# Substitutions in an antibody against a Listeria YokE-like protein

The starting design is an antibody Fv that sits across strands and loops of its target, a YokE-like PH domain-containing protein from Listeria.

Target sequence: MYETMIAKAGARELLGMNTSLIYGSFSYRIEGELMELDGLWISNEDAFIFYLENEEIYLLKKFAYEEIQILEQKISIVSMTKKLILKFKNKESYTLLVANGEAKVFANSVNERIQKVSQD

Starting design: VH: QVQLVQSGAEVKKPGASVKVSCKGSGYTFTDYIIHWVRQAPGQRLEWIGEIDTESGDTYYNQKFKGRVTLTVDISASTAYMELSSLRSEDTAVYYCARRPKSPSSLGAKEVWGQGTLVTVSS VL: DVVMTQSPLSLPVTPGEPASISCRSSQSLQYGPLNNNLNWYLQKPGQSPQLLIYGVEILISGVPDRFSGSGSGTDFTLKISRVEAEDVGVYYCMQIFEKPRTFGQGTKVEIK

Here is the predicted structure of the unmutated complex.
Amino acid sequence: MYETMIAKAGARELLGMNTSLIYGSFSYRIEGELMELDGLWISNEDAFIFYLENEEIYLLKKFAYEEIQILEQKISIVSMTKKLILKFKNKESYTLLVANGEAKVFANSVNERIQKVSQD
Amino acid sequence: QVQLVQSGAEVKKPGASVKVSCKGSGYTFTDYIIHWVRQAPGQRLEWIGEIDTESGDTYYNQKFKGRVTLTVDISASTAYMELSSLRSEDTAVYYCARRPKSPSSLGAKEVWGQGTLVTVSS
Amino acid sequence: DVVMTQSPLSLPVTPGEPASISCRSSQSLQYGPLNNNLNWYLQKPGQSPQLLIYGVEILISGVPDRFSGSGSGTDFTLKISRVEAEDVGVYYCMQIFEKPRTFGQGTKVEIK
Repeated sequence: MYETMIAKAGARELLGMNTSLIYGSFSYRIEGELMELDGLWISNEDAFIFYLENEEIYLLKKFAYEEIQILEQKISIVSMTKKLILKFKNKESYTLLVANGEAKVFANSVNERIQKVSQD
Repeated sequence: QVQLVQSGAEVKKPGASVKVSCKGSGYTFTDYIIHWVRQAPGQRLEWIGEIDTESGDTYYNQKFKGRVTLTVDISASTAYMELSSLRSEDTAVYYCARRPKSPSSLGAKEVWGQGTLVTVSS
Repeated sequence: DVVMTQSPLSLPVTPGEPASISCRSSQSLQYGPLNNNLNWYLQKPGQSPQLLIYGVEILISGVPDRFSGSGSGTDFTLKISRVEAEDVGVYYCMQIFEKPRTFGQGTKVEIK
């Protein structure tokens, strides 16, 4: 699934030379129910993206780096799942459960880009 | 080949009742909610109500409370909408549609019937 | 009941050009930080409505990716990046925040 999703993202031209990515969850609330969607979190110079495509749906959600305060690693004793907390400047936050990829490397890459857009 | 096939067009007098059927095929009928929507000529879509096909539980738009009854016949995989005390403004195309019970289906497999024209005239 | 208001009500377009449809609700459709309680439908001439977009921005399989949805709170937008002749019809937003479900007035998209 991870490798297949990366190939699809490549075919959609979502990947570049300086792209960082993980496979993990995004929490999505519809009709009062919280759902977790599994897809690619992609960071490149232009955009921070959640991407999911399967036989039933296509979702491409872009986030502006200017709206993001920080992507934090959660310090936890939880044995199975790495967590990142995406915090927005408007004080909203989301938990990303990382299934594949290097959570720390991804967070560092995203935070460097957040800082870059903040310099002006 | 999932289908919802509705009964044919009806012409009614004011004060009468109409019962529109909606037969599902190609899927497990009790896995879905059936909801009903109407569209009067030149008007927006209007939600009538819904029925849980397994339990028979209903929720009605209060605009139609007391005049609409939603039922199901599970053995026939058929939902029914009955509208009583018909008025000329009830002239519309009536649609049934299935939707998943769980949002985890992400809106997948919503399917609409072909519509049933109900004409109310003197 | 939540009142849904669409604009424009009529949208003549030239094929190949972008189109944008606005939908506003009389109250926030947001549970907490997520804004996912609005669907978009297309009713092509002579056809039943069909679901295009579920929960603001999720495209249903088979819907071309030239369609996109966005928005939050009370303001929502459907965009078509390059209109094609098959895109003509009436577009409706519908809130899924509460019952009864309510639709906007519709936006008729047609080739000029």

Numbering is sequential along each chain. All structures and binding outcomes are computed from modelled interfaces, not measured.

The light-chain CDR-L2 region forms backbone hydrogen bonds with target E56 and Y58, while CDR-H3 covers hydrophobic target M35, L37 and I57. Heavy-chain R99 and light-chain R101 form salt bridges with target E31. Each candidate is built from, and compared with, the incumbent, the best design so far.

## Heavy-chain P103K, S104N and A108Q

Heavy-chain P103 rests against target E33 and M35, S104 grazes target M35, and A108 meets target E56. The candidate is a poorer predicted binder, with no reliable pose. Losing proline may loosen the loop, though no substitution is isolated.

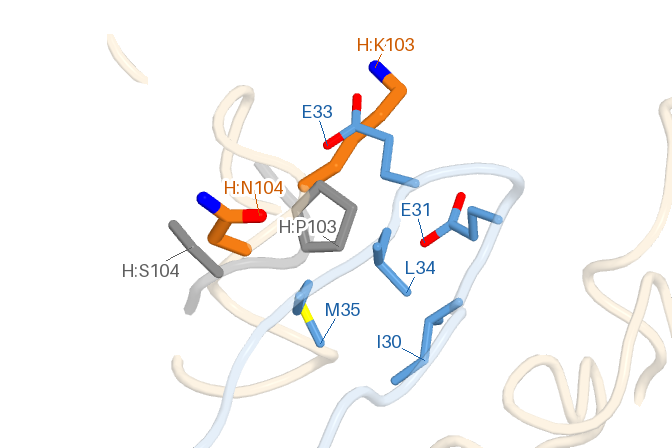
Heavy-chain P103K and S104N overlaid on the incumbent's pose, with old side chains gray, new ones orange and target residues, including E33 and M35, blue. Here and below, any dashes link polar atoms that lie close in one sampled model; only those that persist from model to model count as bonds in the text.

## Light-chain G55R and I60Y

The backbone of light-chain G55 hydrogen-bonds to target Y28, and I60 brushes target E56. Replacing both gives a poorer predicted binder of uncertain placement. Either larger side chain could crowd the interface.

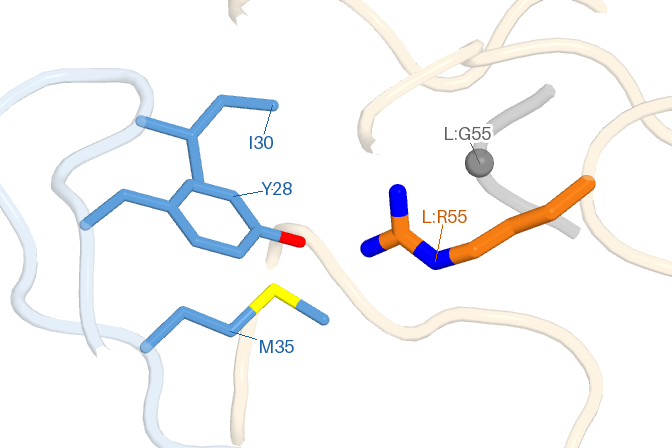
Light-chain G55R near target Y28, I30 and M35.

## Heavy-chain S104E and light-chain G55Q

The serine lightly touches target M35, while the glycine bonds to target Y28. This pair makes a poorer predicted binder. No dependable pose emerges, but the glycine site may lack room for a side chain.

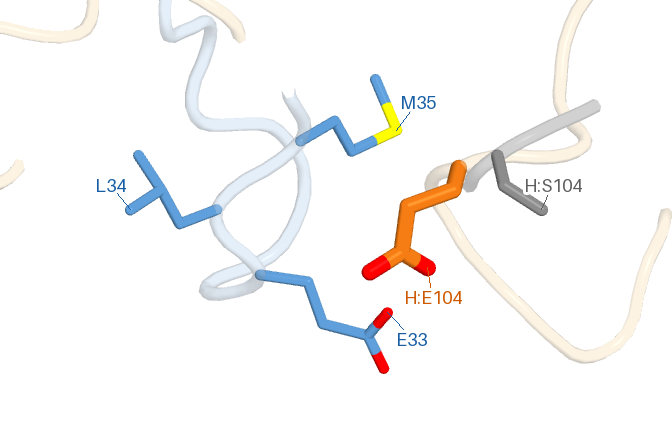
Heavy-chain S104E overlaid on the incumbent's pose, near target E33, L34 and M35.

## Light-chain N36R and G55R

Light-chain N36 skims target Y28, R29 and I30, and G55 bonds to that same tyrosine. With two arginines, the candidate is a poorer predicted binder and cannot be placed confidently. Glycine loss is again a suspect, although never separated from other changes.

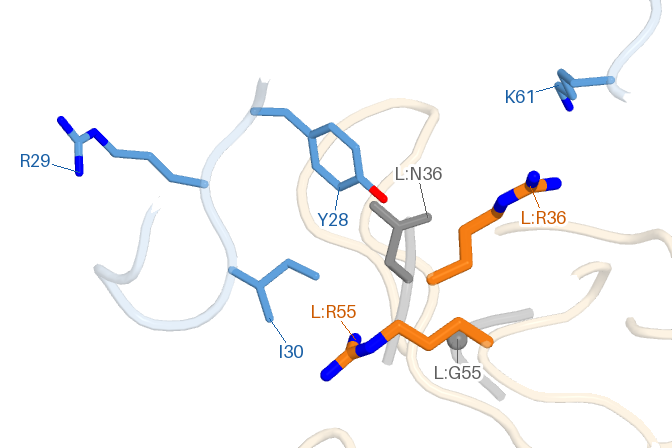
Light-chain N36R and G55R near target Y28, R29, I30 and K61.

## Light-chain E57Y

Light-chain E57 lies against target Y28, L59 and K61, forming a salt bridge with the lysine. Tyrosine gives a better predicted binder, which becomes the incumbent. It hydrogen-bonds to and leans on target K61, while light-chain P33 gains target F88 and light-chain L34 reaches target K61. These contacts may outweigh the lost charge pair.

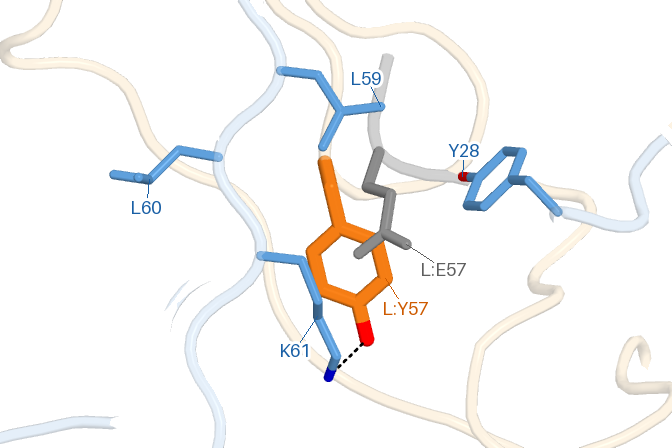
Light-chain E57Y near target Y28, L59 and K61.

## Heavy-chain P103R and L106M, light-chain I60Y

Heavy-chain P103 now contacts target I30, E31 and E33, and L106 covers target M35, L37 and I57. Light-chain I60 grazes target E56 and I57. The result is a far poorer predicted binder, lacking a trustworthy pose. More flexible residues may fit the hydrophobic patch less snugly.

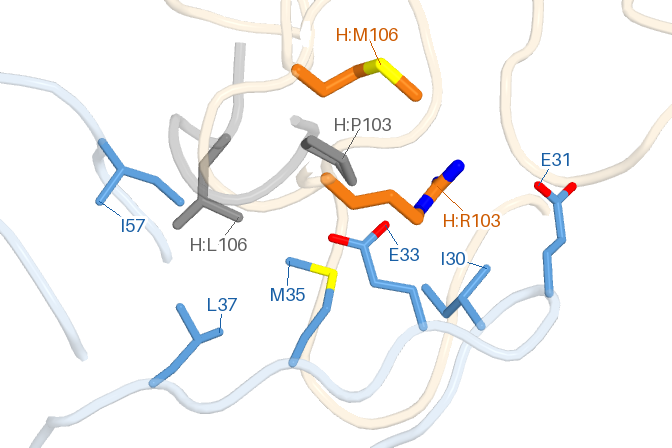
Heavy-chain P103R and L106M near target I30, E33, M35 and L37.

## Light-chain N36R

Light-chain N36 makes only glancing contact with target R29 and I30. The substitution yields a far poorer predicted binder. Arginine evidently suits this incumbent badly, but there is no reliable pose to explain why.

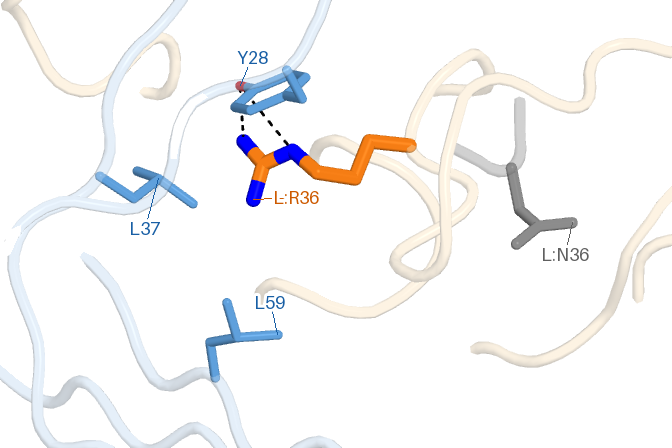
Light-chain N36R near target Y28, L37 and L59.

## Heavy-chain S102R, light-chain N35S and Y57E

Heavy-chain S102 has no steady target partner. Light-chain N35 hydrogen-bonds to the backbone of target R29, and Y57 to target K61. A better predicted binder results, and all three substitutions carry forward.

The arginine just reaches target E33, and the serine only brushes target R29, whose backbone now pairs with that of light-chain N36. The restored glutamate regains its salt bridge and hydrogen-bonds to target Y28. Better charge matching may offset packing lost at target L37 and E56, but no single change can be credited.

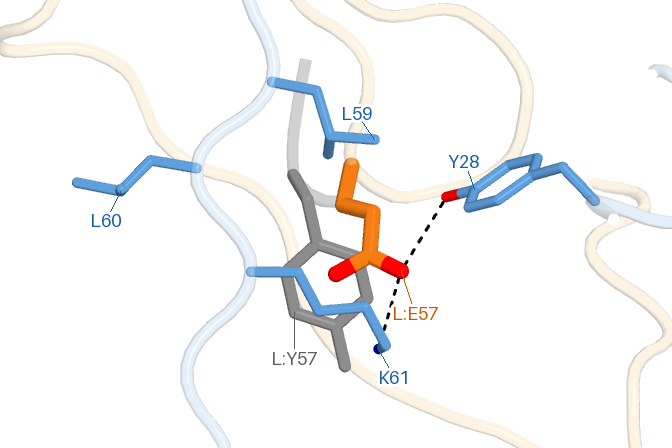
Light-chain Y57E near target Y28, L59 and K61.

## Light-chain L59I and I96K

Light-chain L59 holds target Y58 through packing and a backbone hydrogen bond, while I96 touches target E31. This candidate is a far poorer predicted binder with an unresolved pose. Lysine might crowd a glutamate already served by two arginines.

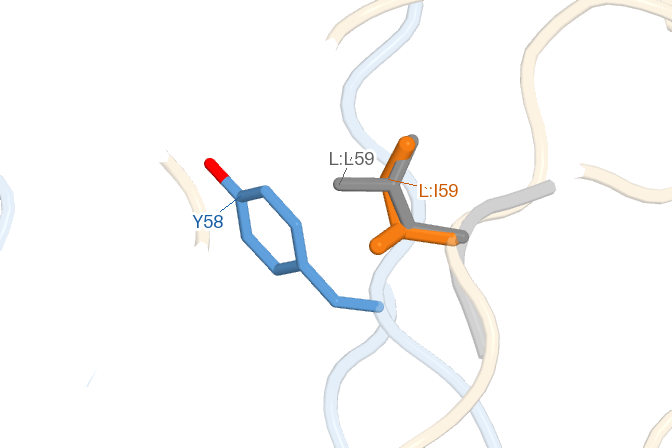
Light-chain L59I near target Y58.

## Light-chain P33R and L59V

Light-chain P33 rests on target E92, and L59 pairs with target Y58. The candidate is neither a better nor a poorer predicted binder, so the incumbent stays. Both new residues keep those contacts. Arginine forms no salt bridge with target E92, perhaps explaining the lack of gain.

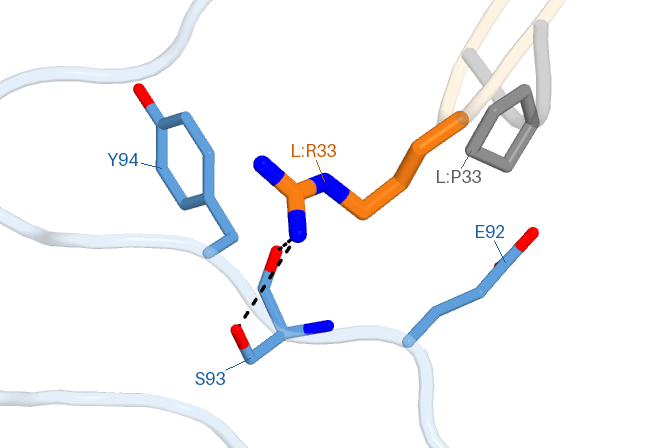
Light-chain P33R near target E92, S93 and Y94.

## Heavy-chain P103L and S105R

Heavy-chain P103 sits against target I30, E33 and M35, while S105 skims target M35, L37 and I57. Together the substitutions make a far poorer predicted binder. Leucine contacts target I30, E31 and M35, and arginine merely grazes target M35 and E56. Lost rigidity, or a charge beside the hydrophobic patch, could be responsible.

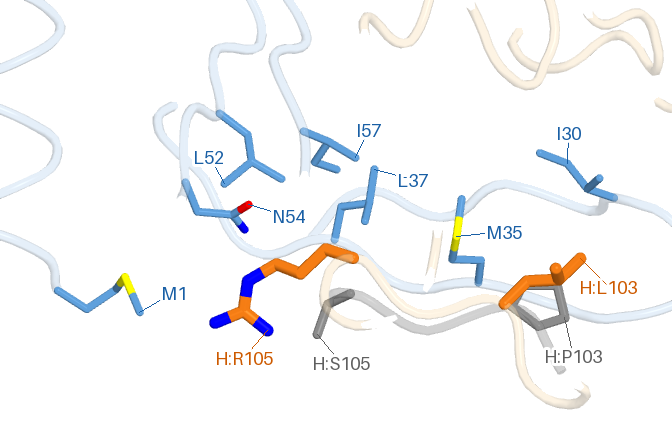
Heavy-chain P103L and S105R near target I30, M35, L37 and I57.

## Light-chain I60H

Light-chain I60 has only marginal contact with target E56. Histidine produces a far poorer predicted binder, with no convincing placement. Isoleucine may support its neighbours' backbone pairing with the target, which would also fit both I60Y candidates.

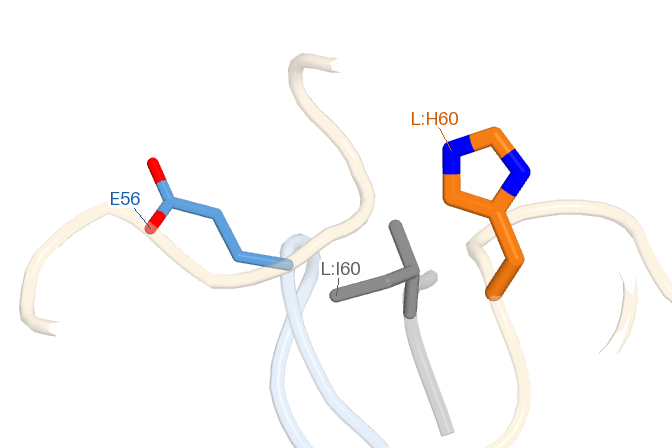
Light-chain I60H near target E56.

## Light-chain Y31F and L59V

Light-chain Y31 lies on target G32, and L59 pairs with target Y58. The outcome is a poorer predicted binder. Both contacts persist, leaving the decline unexplained. Since L59V was tolerated alongside P33R, the missing tyrosine hydroxyl is a tentative suspect.

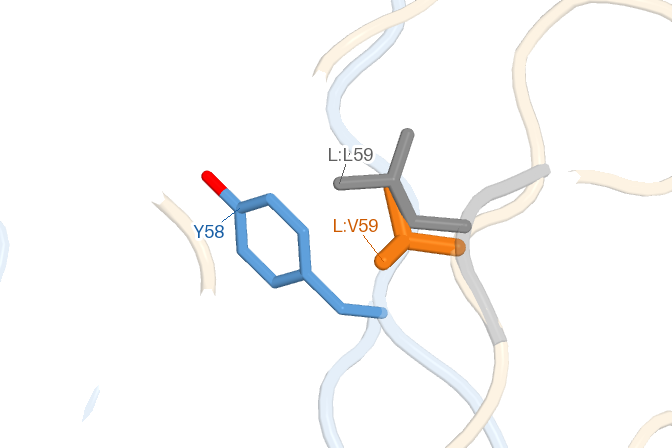
Light-chain L59V near target Y58.

## Heavy-chain S104L

Heavy-chain S104 brushes target M35. With leucine, the design is a poorer predicted binder. The new side chain presses against that methionine, but light-chain Y54 loses contact with it, and hydrogen bonds from light-chain N36 to target R29 and light-chain E57 to target Y28 disappear. Extra bulk may shift the interface, consistent with the S104N and S104E candidates.

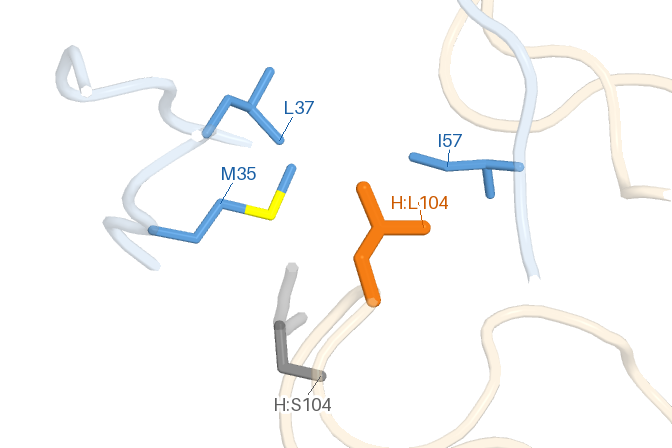
Heavy-chain S104L near target M35, L37 and I57.

## Heavy-chain R99N

Heavy-chain R99 forms a salt bridge with target E31. Changing it gives a poorer predicted binder. The short, neutral asparagine makes no lasting target contact, so the lost charge pair is the likely cause.

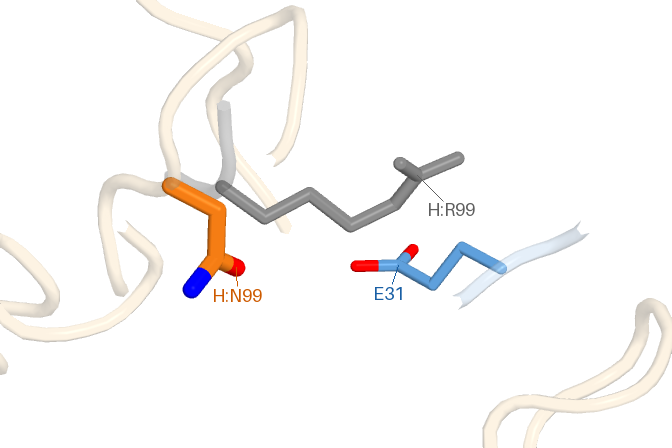
Heavy-chain R99N near target E31.

## Heavy-chain A108R and light-chain N36R

Heavy-chain A108 grazes target E56. Light-chain N36 rests on target Y28 and shares a backbone hydrogen bond with target R29. This candidate is a far better predicted binder and becomes the incumbent.

Heavy-chain R108 lies against target I57, and both its backbone and that of heavy-chain G107 hydrogen-bond to target E56. Light-chain R36 keeps the asparagine's contacts and adds target I30, despite the nearby positive charge of target K61.

N36R alone fared badly when light-chain position 57 held tyrosine. The restored glutamate may temper the repulsion, with G55R possibly spoiling the other N36R candidate. Alternatively, A108R may supply most of the gain.

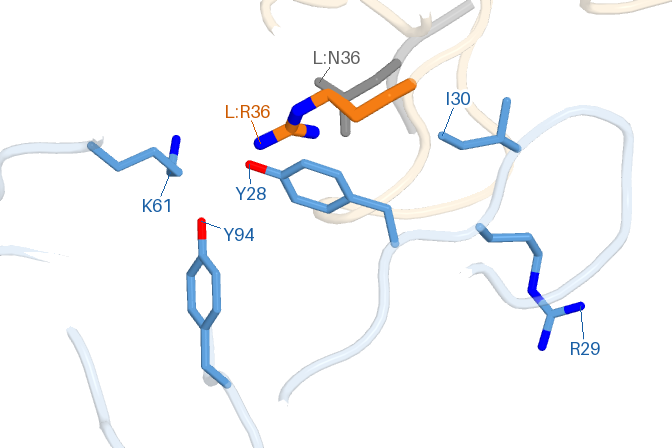
Light-chain N36R near target Y28, R29, I30 and K61.

## The design with heavy-chain S102R and A108R, light-chain N35S and N36R

The best design overall is: VH: QVQLVQSGAEVKKPGASVKVSCKGSGYTFTDYIIHWVRQAPGQRLEWIGEIDTESGDTYYNQKFKGRVTLTVDISASTAYMELSSLRSEDTAVYYCARRPKRPSSLGRKEVWGQGTLVTVSS VL: DVVMTQSPLSLPVTPGEPASISCRSSQSLQYGPLSRNLNWYLQKPGQSPQLLIYGVEILISGVPDRFSGSGSGTDFTLKISRVEAEDVGVYYCMQIFEKPRTFGQGTKVEIK

It is a far better predicted binder than the start, with a confidently modelled interface in which heavy-chain R102 forms a salt bridge with target E33.

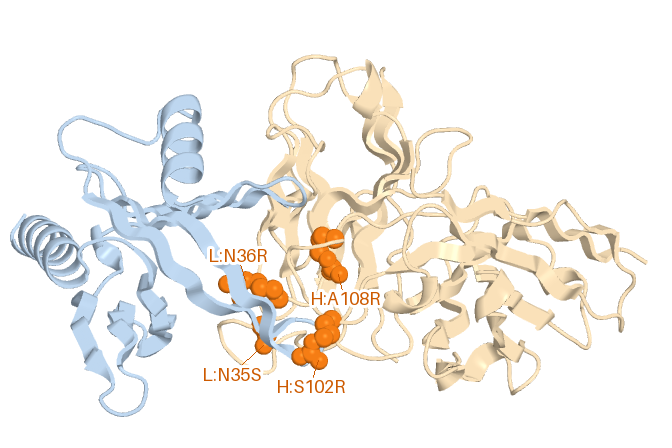
The final complex, with the target pale blue, the binder pale orange and side chains that differ from the start as orange spheres.

## What this target wants

The predictions favor matched charges: arginines at heavy-chain 99 and light-chain 101 for target E31, and at heavy-chain 102 for target E33. Target K61 accepts glutamate or tyrosine at light-chain 57. Nonpolar heavy-chain P103 and light-chain I58 cover the patch around target M35, while light-chain 36, 59 and 61 pair backbone to backbone with the target. Arginines at heavy-chain 108 and light-chain 36 are favored together, though the latter appears to depend on its surroundings.

The predictions disfavor leucine at heavy-chain 104 and ring-bearing replacements for light-chain I60. Less certainly, because the substitutions came in groups, they favor keeping heavy-chain P103 and light-chain Y31, G55 and I96.